# Tuning a minibinder against a pyridoxamine 5'-phosphate oxidase family protein

Our target is a pyridoxamine 5'-phosphate oxidase family protein from Actinomycetota.

Target sequence: MPQAELHSRFARARVARLATVGADGLPHLVPVVFAMAGGAIYTAVDDKPKSTPRLRRLDNITATGRVSLLVDEYAEDWSQLWWIRVDGAARVLDDAAQSRIGIDALVRKYVQYTASPPGGPVVAIDPDRWAAWSALDT

Starting binder sequence: QPMTPEEEADRRARVKRYAEAFEALRRRKPGISERARKVFDSILQDALNAEDYAEFEYIMDNAQRLLEHQ

The two are predicted to dock like this:
């Protein structure tokens, strides 16, 4: 599969599984929505963190800066199965201009964000490795 | 990866149709927010600047979803 086709297929996916790991070495996995812009991947927290930090993924990203995102599709015809994984460096954005780039990409992809933009922190992910598999084994 | 002449013609025609459809919708539904209008215009501008047809199709999917949401 050409690299550009791999990237466009990932970009069209609606949900990814975000894997993070903290300094303690423990894995954490949650579903996220995301958007691509300028070669980067963005995901956002819907609301600003409250007085008690409760978002493990933000703590993990701050501690280690490494993430993976997995998108896949299940079908009962297993010849149609595939997945795409992106590994990359992640950071929680604290710059308004960079955060706006991520928010703009997200509001263009998800109508729910068009109506009500996310108010929490934006995470930027710079991909450095792509892996893919499909059951057709081309 | 460059678009074929047929794909370029399709791009221009579809962007035009979507722009006209959204303007017609805005006349029928004056409550559509200014943010939705600005986002829709931005999506169509990105579609005109897409580097290949796959990127164009992705962007137009977003335009379609926003149009249908209104």
């Amino acid at each position: 599969m050409p690299q550009a086709e791999l990237h466009s297929r990932f970009a069209r996916a609606r949900v990814a599984r975000l894997a993070t790991v903290g300094a303690d070495g423990l894995p954490h996995l949650v579903p996220v929505v995301f958007a691509m812009a300028g070669g980067a991947i963005y995901t956002a927290v819907d609301d600003k963190p409250k007085s008690t930090p409760r978002l493990r993924r933000l703590d993990n990203i701050t501690a280690t800066g490494r993430v993976s995102l997995l998108v896949d599709e299940y079908a009962e015809d297993w010849s149609q199965l595939w997945w795409i994984r992106v590994d990359g460096a992640a950071r929680v954005l604290d710059d308004a201009a960079q955060s706006r780039i991520g928010i703009d990409a997200l509001v263009r992809k998800y109508v729910q964000y068009t109506a009500s933009p996310p108010g929490g922190p934006v995470v930027a992910i710079d991909p450095d490795r792509w892996a893919a598999w499909s059951a057709l084994d081309t | 990866q460059p678009m074929t002449p047929e794909e370029e013609a399709d791009r221009r025609a579809r962007v035009k149709r979507y722009a006209e459809a959204f303007e017609a919708l805005r006349r029928r539904k004056p409550g559509i927010s200014e943010r939705a209008r600005k986002v829709f215009d931005s999506i169509l501008q990105d579609a005109l600047n897409a580097e290949d047809y796959a990127e164009f199709e992705y962007i137009m999917d977003n335009a379609q979803r926003l149009l249908e949401h209104q």

Every structure here, and the effect of every mutation, is a computed prediction rather than a measurement.

## 1. A36P, Y58T, D61E and L66D

We begin with A36P, Y58T, D61E and L66D together, and the variant ranks far lower than the start. In the starting binder, Y58 lies against the target's A11, R12 and K109, and L66 against its V111 and T114, while A36 and D61 only graze the surface. The variant cannot be placed reliably, so we have no new contacts to read. Proline may disturb the binder's helix 2, and aspartate at 66 puts a charge where a nonpolar contact was, but we cannot separate these effects. The start remains our working design.

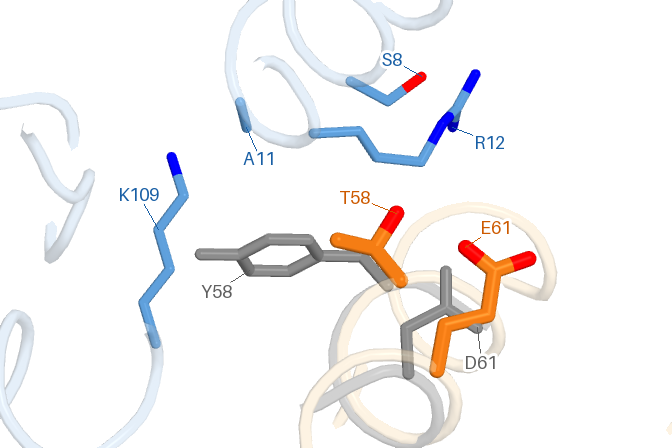
Y58T and D61E are overlaid on the earlier pose, with old side chains gray, new ones orange, and target S8, A11, R12 and K109 blue. The close-ups each come from a single predicted structure, whose polar contacts are dashed; the discussion ignores those that don't recur across predictions.

## 2. R35D, D46L, N62E and R65W

With R35D, D46L, N62E and R65W, predicted affinity is far lower. Look at what we give up. The binder's R35 hydrogen bonds to the backbone of target A115, and its D46 forms a salt bridge with target R108. Binder N62 rests against target R108 and K109, and binder R65 against target R14. No dependable pose emerges afterward. Leucine cannot make that salt bridge, though any of the four mutations could be responsible.

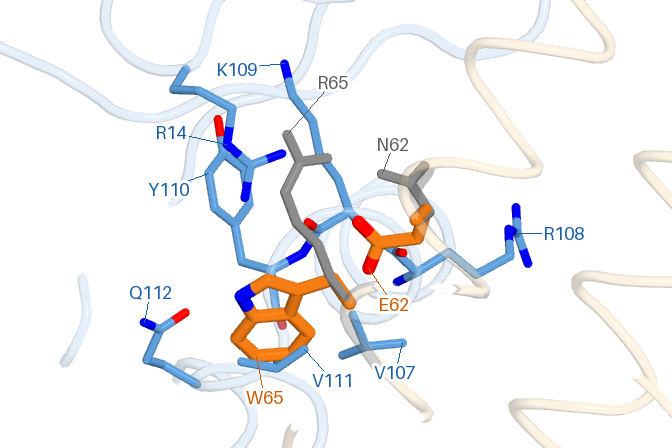
N62E and R65W are overlaid on the earlier pose near target R14, R108, K109 and V111.

## 3. A54R, D61L, N62F and L66D

Next come A54R, D61L, N62F and L66D, all in helix 3, and the variant ranks much lower. Its position on the target is uncertain. Originally, binder A54 skims target S8 and binder D61 skims target R12. Perhaps the bulkier residues at 54 and 62 do not fit, or perhaps losing the leucine beside target V111 is enough.

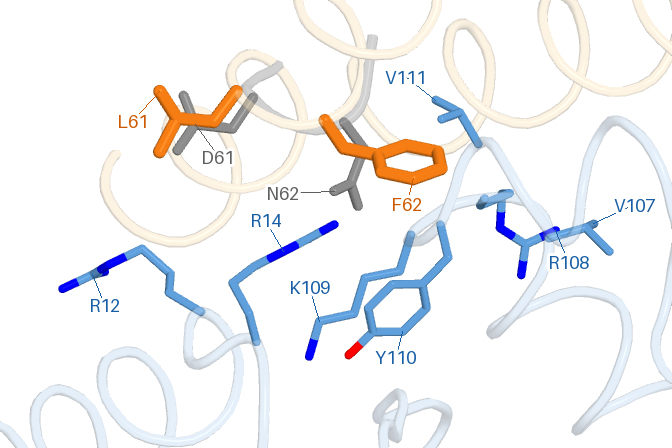
N62F and D61L are superimposed on the earlier pose beside target R12, R14, R108 and K109.

## 4. Y58N

Now take Y58N alone. Predicted affinity is higher. The tyrosine in helix 3 leans on target A11, R12 and K109; the asparagine keeps the R12 contact and adds a hydrogen bond to the backbone of target S8. A compact amide with a well-placed partner seems to suit this spot better than a broad aromatic ring. We carry Y58N into the working design.

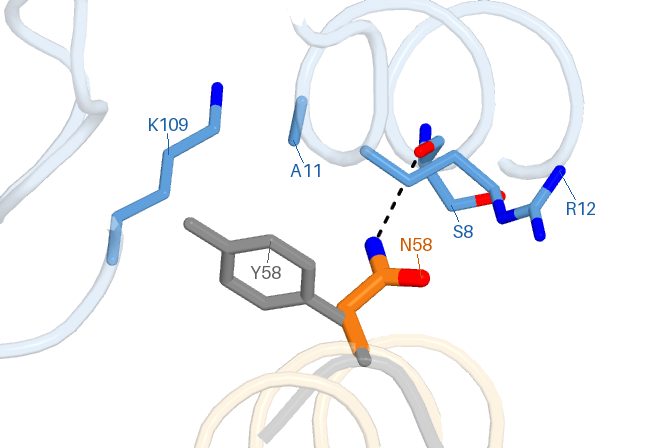
Y58N is shown with target S8, A11, R12 and K109.

## 5. S42G

S42G, in helix 2, ranks far lower than the working design. Both serine and glycine only brush target R108, so the contacts do not explain the drop. Glycine often destabilizes a helix, which may matter in this particular sequence.

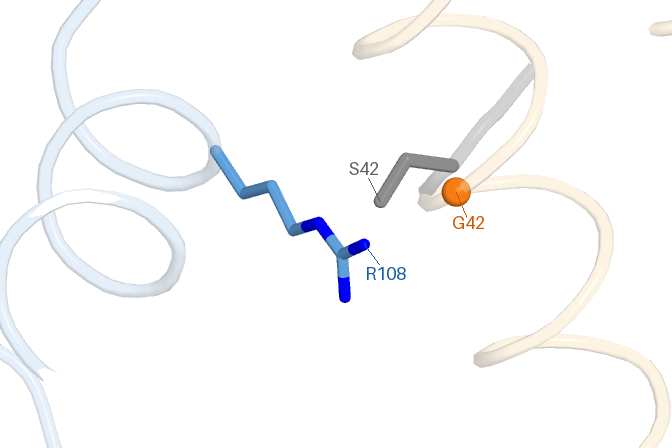
S42G is shown beside target R108.

## 6. V39Y, F40A, S42V and N62E

When we combine V39Y, F40A, S42V and N62E, predicted affinity is much lower. Binder V39 nestles among target V107, R108 and T114, where tyrosine might be too large. Binder F40 has no consistent target contact, so trimming it could instead disturb the binder's own core. Without a reliable pose for the variant, both ideas remain guesses.

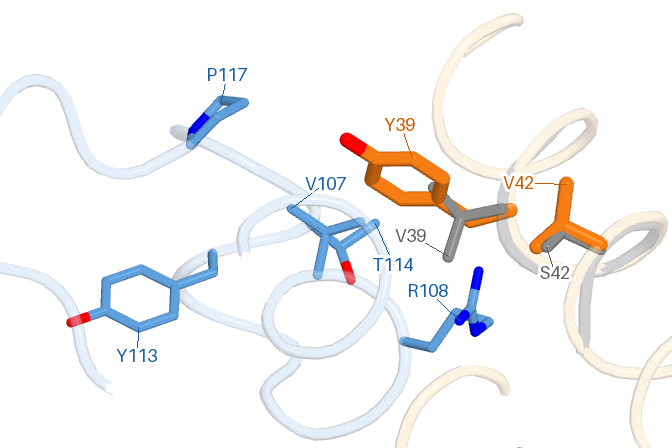
V39Y and S42V are overlaid on the earlier pose near target V107, R108, Y113, T114 and P117.

## 7. V39A

What about V39A by itself? It ranks far lower. Alanine lacks the two methyl groups that valine extends toward target V107, R108 and T114, and the predicted complex is no longer well defined. With the rest of the binder as it stands, that nonpolar contact appears to matter.

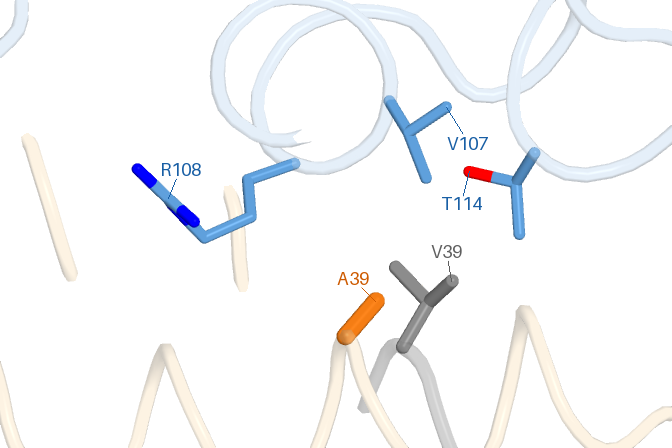
V39A is shown among target V107, R108 and T114.

## 8. M3L

M3L leaves predicted affinity essentially unchanged. This position lies in a loop near the binder's amino terminus, and neither methionine nor leucine keeps any lasting contact with the target. We stay with methionine.

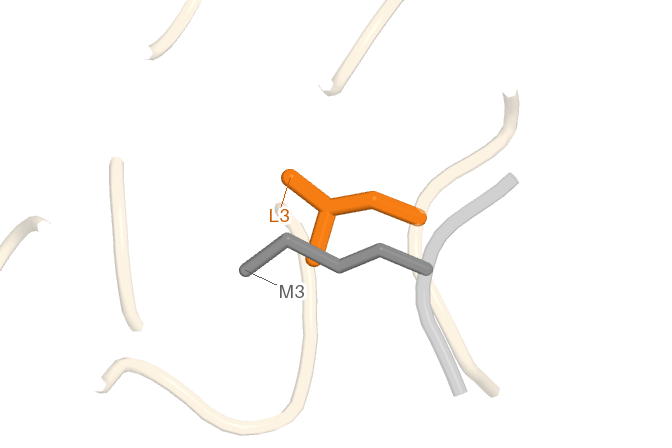
M3L is shown with no target residue near enough to draw.

## 9. R65E

With R65E, in helix 3, the variant ranks far lower. Binder R65 sits against target R14, positive beside positive, so you might expect glutamate to help. Instead, the binder has no trustworthy placement. Arginines can stack their flat guanidinium groups despite sharing a charge, and some such fit may be what we lose here.

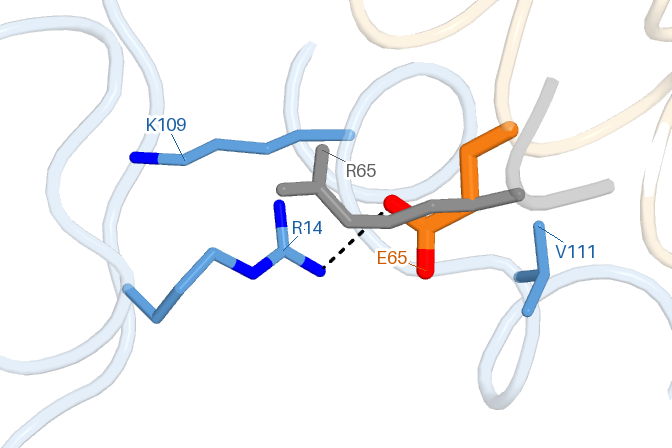
R65E is shown with target R14, K109 and V111.

## 10. N58S

We return to position 58 with N58S, and predicted affinity is lower. Serine still touches target R12, but the hydrogen bond to the backbone of target S8 is gone. Being small and polar is apparently not enough: the side chain probably needs asparagine's reach and geometry. We keep N58.

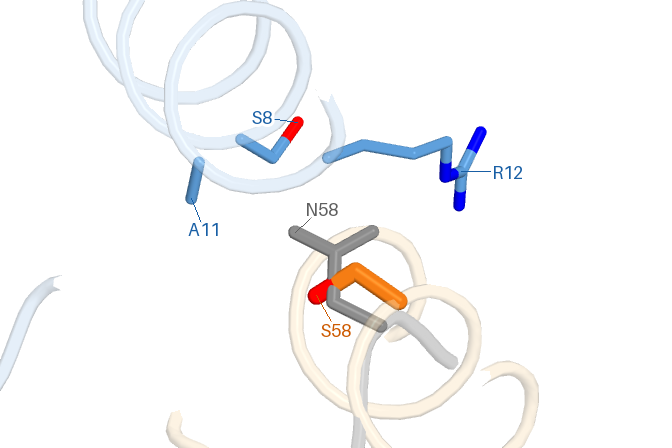
N58S is shown near target S8, A11 and R12.

## 11. K38H, V39A, S42G and D52S

Put K38H, V39A, S42G and D52S together, and the variant ranks higher. Binder H38 lightly touches target D104, whereas K38 had no regular partner. A39 only grazes target V107 and R108, where valine sat firmly. G42 brushes target R108 as serine did, and loop position 52 stays out of contact. Elsewhere, binder R35 gains contact with target V107 and T114, and binder A36 settles against T114 as binder L66 leaves it.

Remember that V39A and S42G each rank far lower alone, on this same background. Together, the smaller side chains may let helix 2 seat differently, or the mutations at 38 and 52 may compensate. We cannot credit any one of them, and all four enter the working design.

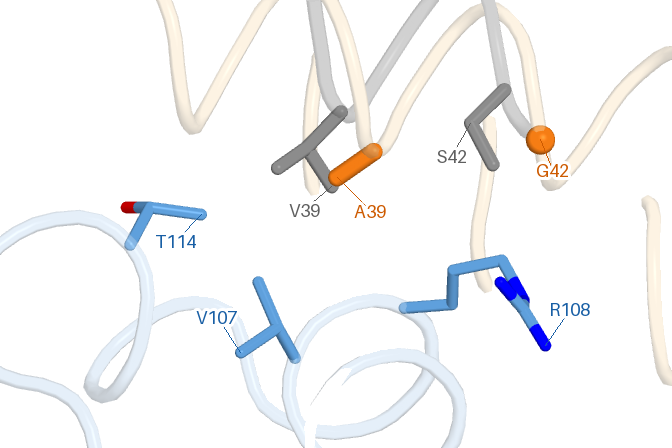
V39A and S42G are shown with target V107, R108 and T114.

## 12. R35D

For R35D alone, predicted affinity is far lower. In the working design, this helix 2 arginine lies along target V107, T114 and P117 and hydrogen bonds to the T114 backbone. Aspartate scarcely reaches T114, and neighboring binder A36 loses its contact there too. The site seems to favor a long side chain that can donate a hydrogen bond, and aspartate offers neither feature.

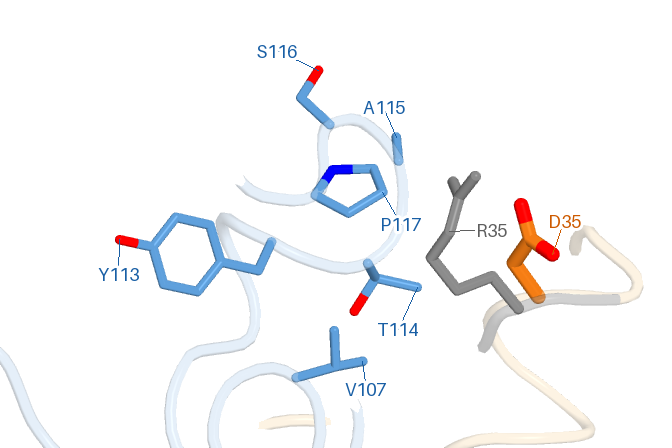
R35D is shown with target V107 and the stretch from Y113 to P117.

## 13. A39G, N58L, R65G and L66Y

The combination of A39G, N58L, R65G and L66Y ranks much lower. We get no credible pose, so we reason from the old contacts. Leucine's side chain cannot hydrogen bond to target S8, glycine at 65 has nothing to lay against target R14, and tyrosine may crowd target V111. The added glycines could also loosen both contacting helices. We cannot tell which cost dominates.

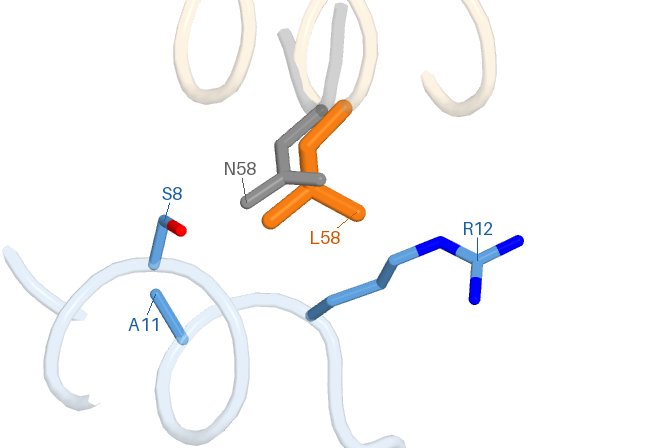
N58L is superimposed on the earlier pose near target S8, A11 and R12.

## 14. I59H

With I59H, in helix 3, predicted affinity is higher. Neither isoleucine nor histidine makes a persistent target contact, so direct contacts do not explain the gain. Elsewhere, binder A39 now sits firmly against target R108, while binder N62 eases away from target K109. The mutation may act indirectly, by adjusting how the helices sit. I59H joins the working design.

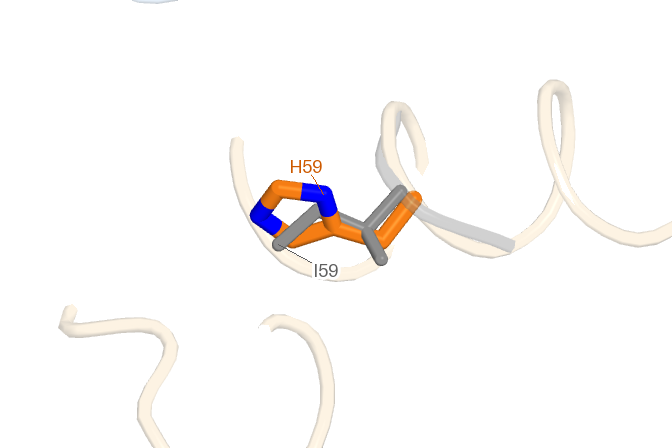
I59H is shown with no target residue within drawing distance.

## 15. R65I

R65I ranks lower than the working design. Isoleucine gives up arginine's contact with target R14 and leans on target V111, while binder N62 regains target K109. A nonpolar contact with valine is chemically reasonable, but it does not appear to make up for what arginine provides.

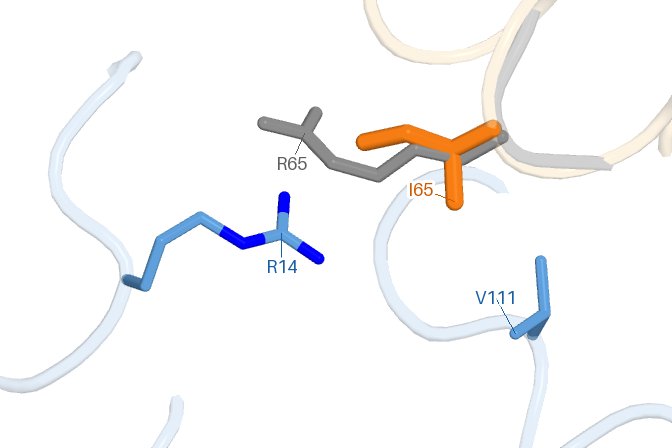
R65I is shown with target R14 and V111.

## 16. R65E

Here is R65E on the current working design, and predicted affinity is far lower. This time we can inspect a pose: glutamate forms no salt bridge with target R14, arginine's former partner, and merely skims target V111. That may be why it costs more than isoleucine, which at least finds a substantial replacement contact.

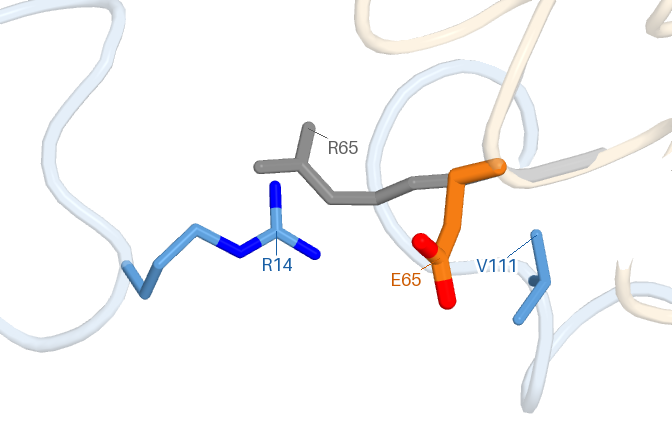
R65E is shown beside target R14 and V111.

## 17. D46Q, N58A, N62E and R65W

With D46Q, N58A, N62E and R65W, the variant ranks far lower. Its placement is unresolved. Glutamine lacks the charge for the salt bridge to target R108, alanine lacks the amide that bonds to target S8, and tryptophan replaces the arginine beside target R14. Binder N62 has only glancing contacts beforehand. Several losses probably add up, and the working design stays as it is.

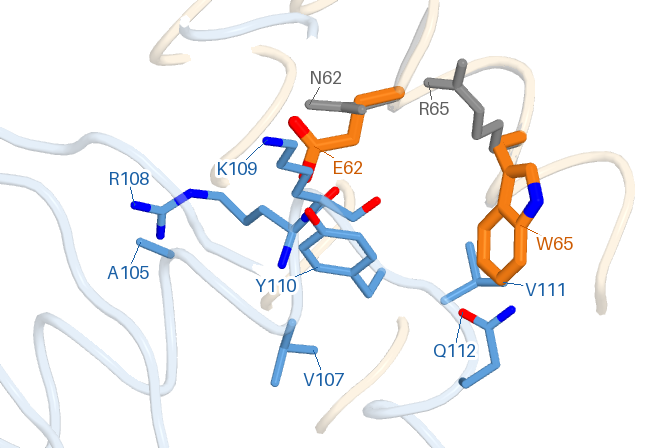
R65W and N62E are overlaid on the earlier pose near target R108, K109, Y110 and V111.

## What this target wants from a binder

The best design carries K38H, V39A, S42G, D52S, Y58N and I59H. It ranks far higher than the start, and its interface is predicted with confidence.

Final binder sequence: QPMTPEEEADRRARVKRYAEAFEALRRRKPGISERARHAFDGILQDALNAESYAEFENHMDNAQRLLEHQ

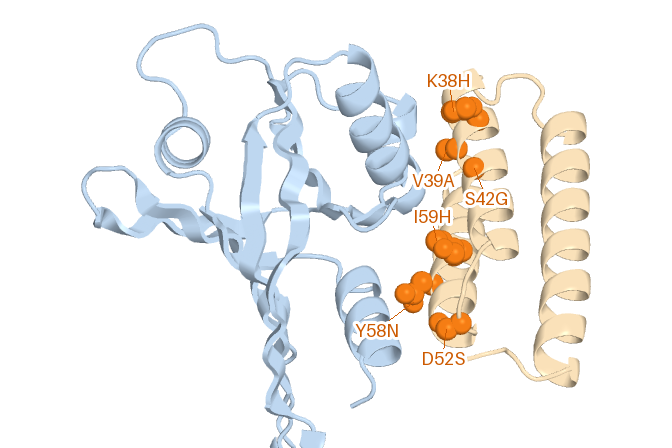
The final complex shows the target in pale blue, the binder in pale orange, and side chains that differ from the start as orange spheres.

On the binder's helix 2, the predictions favor a long hydrogen bond donor at 35, where arginine spans target V107, T114 and P117. Binder A36 and A39 supply small nonpolar surfaces against target T114, V107 and R108. That target arginine also meets the binder's hydrophobic I43 and acidic D46, although I43 is never varied and D46 changes only alongside other mutations.

On helix 3, they favor asparagine at 58, reaching the backbone of target S8, and arginine at 65, lying against target R14 despite the shared charge. Binder L66 and H69 cover target V111. Histidine at 59 is preferred to isoleucine, apparently for indirect reasons.

The predictions argue against aspartate at 35, serine at 58, and glutamate or isoleucine at 65. Every variant containing N62E or L66D ranks far lower, though neither is tested alone. So even on this arginine-rich surface, adding negative charge is no dependable route to higher predicted affinity. And treat alanine at 39 and glycine at 42 as part of a set: each is disfavored alone, and the predictions favor them here only together with H38 and S52.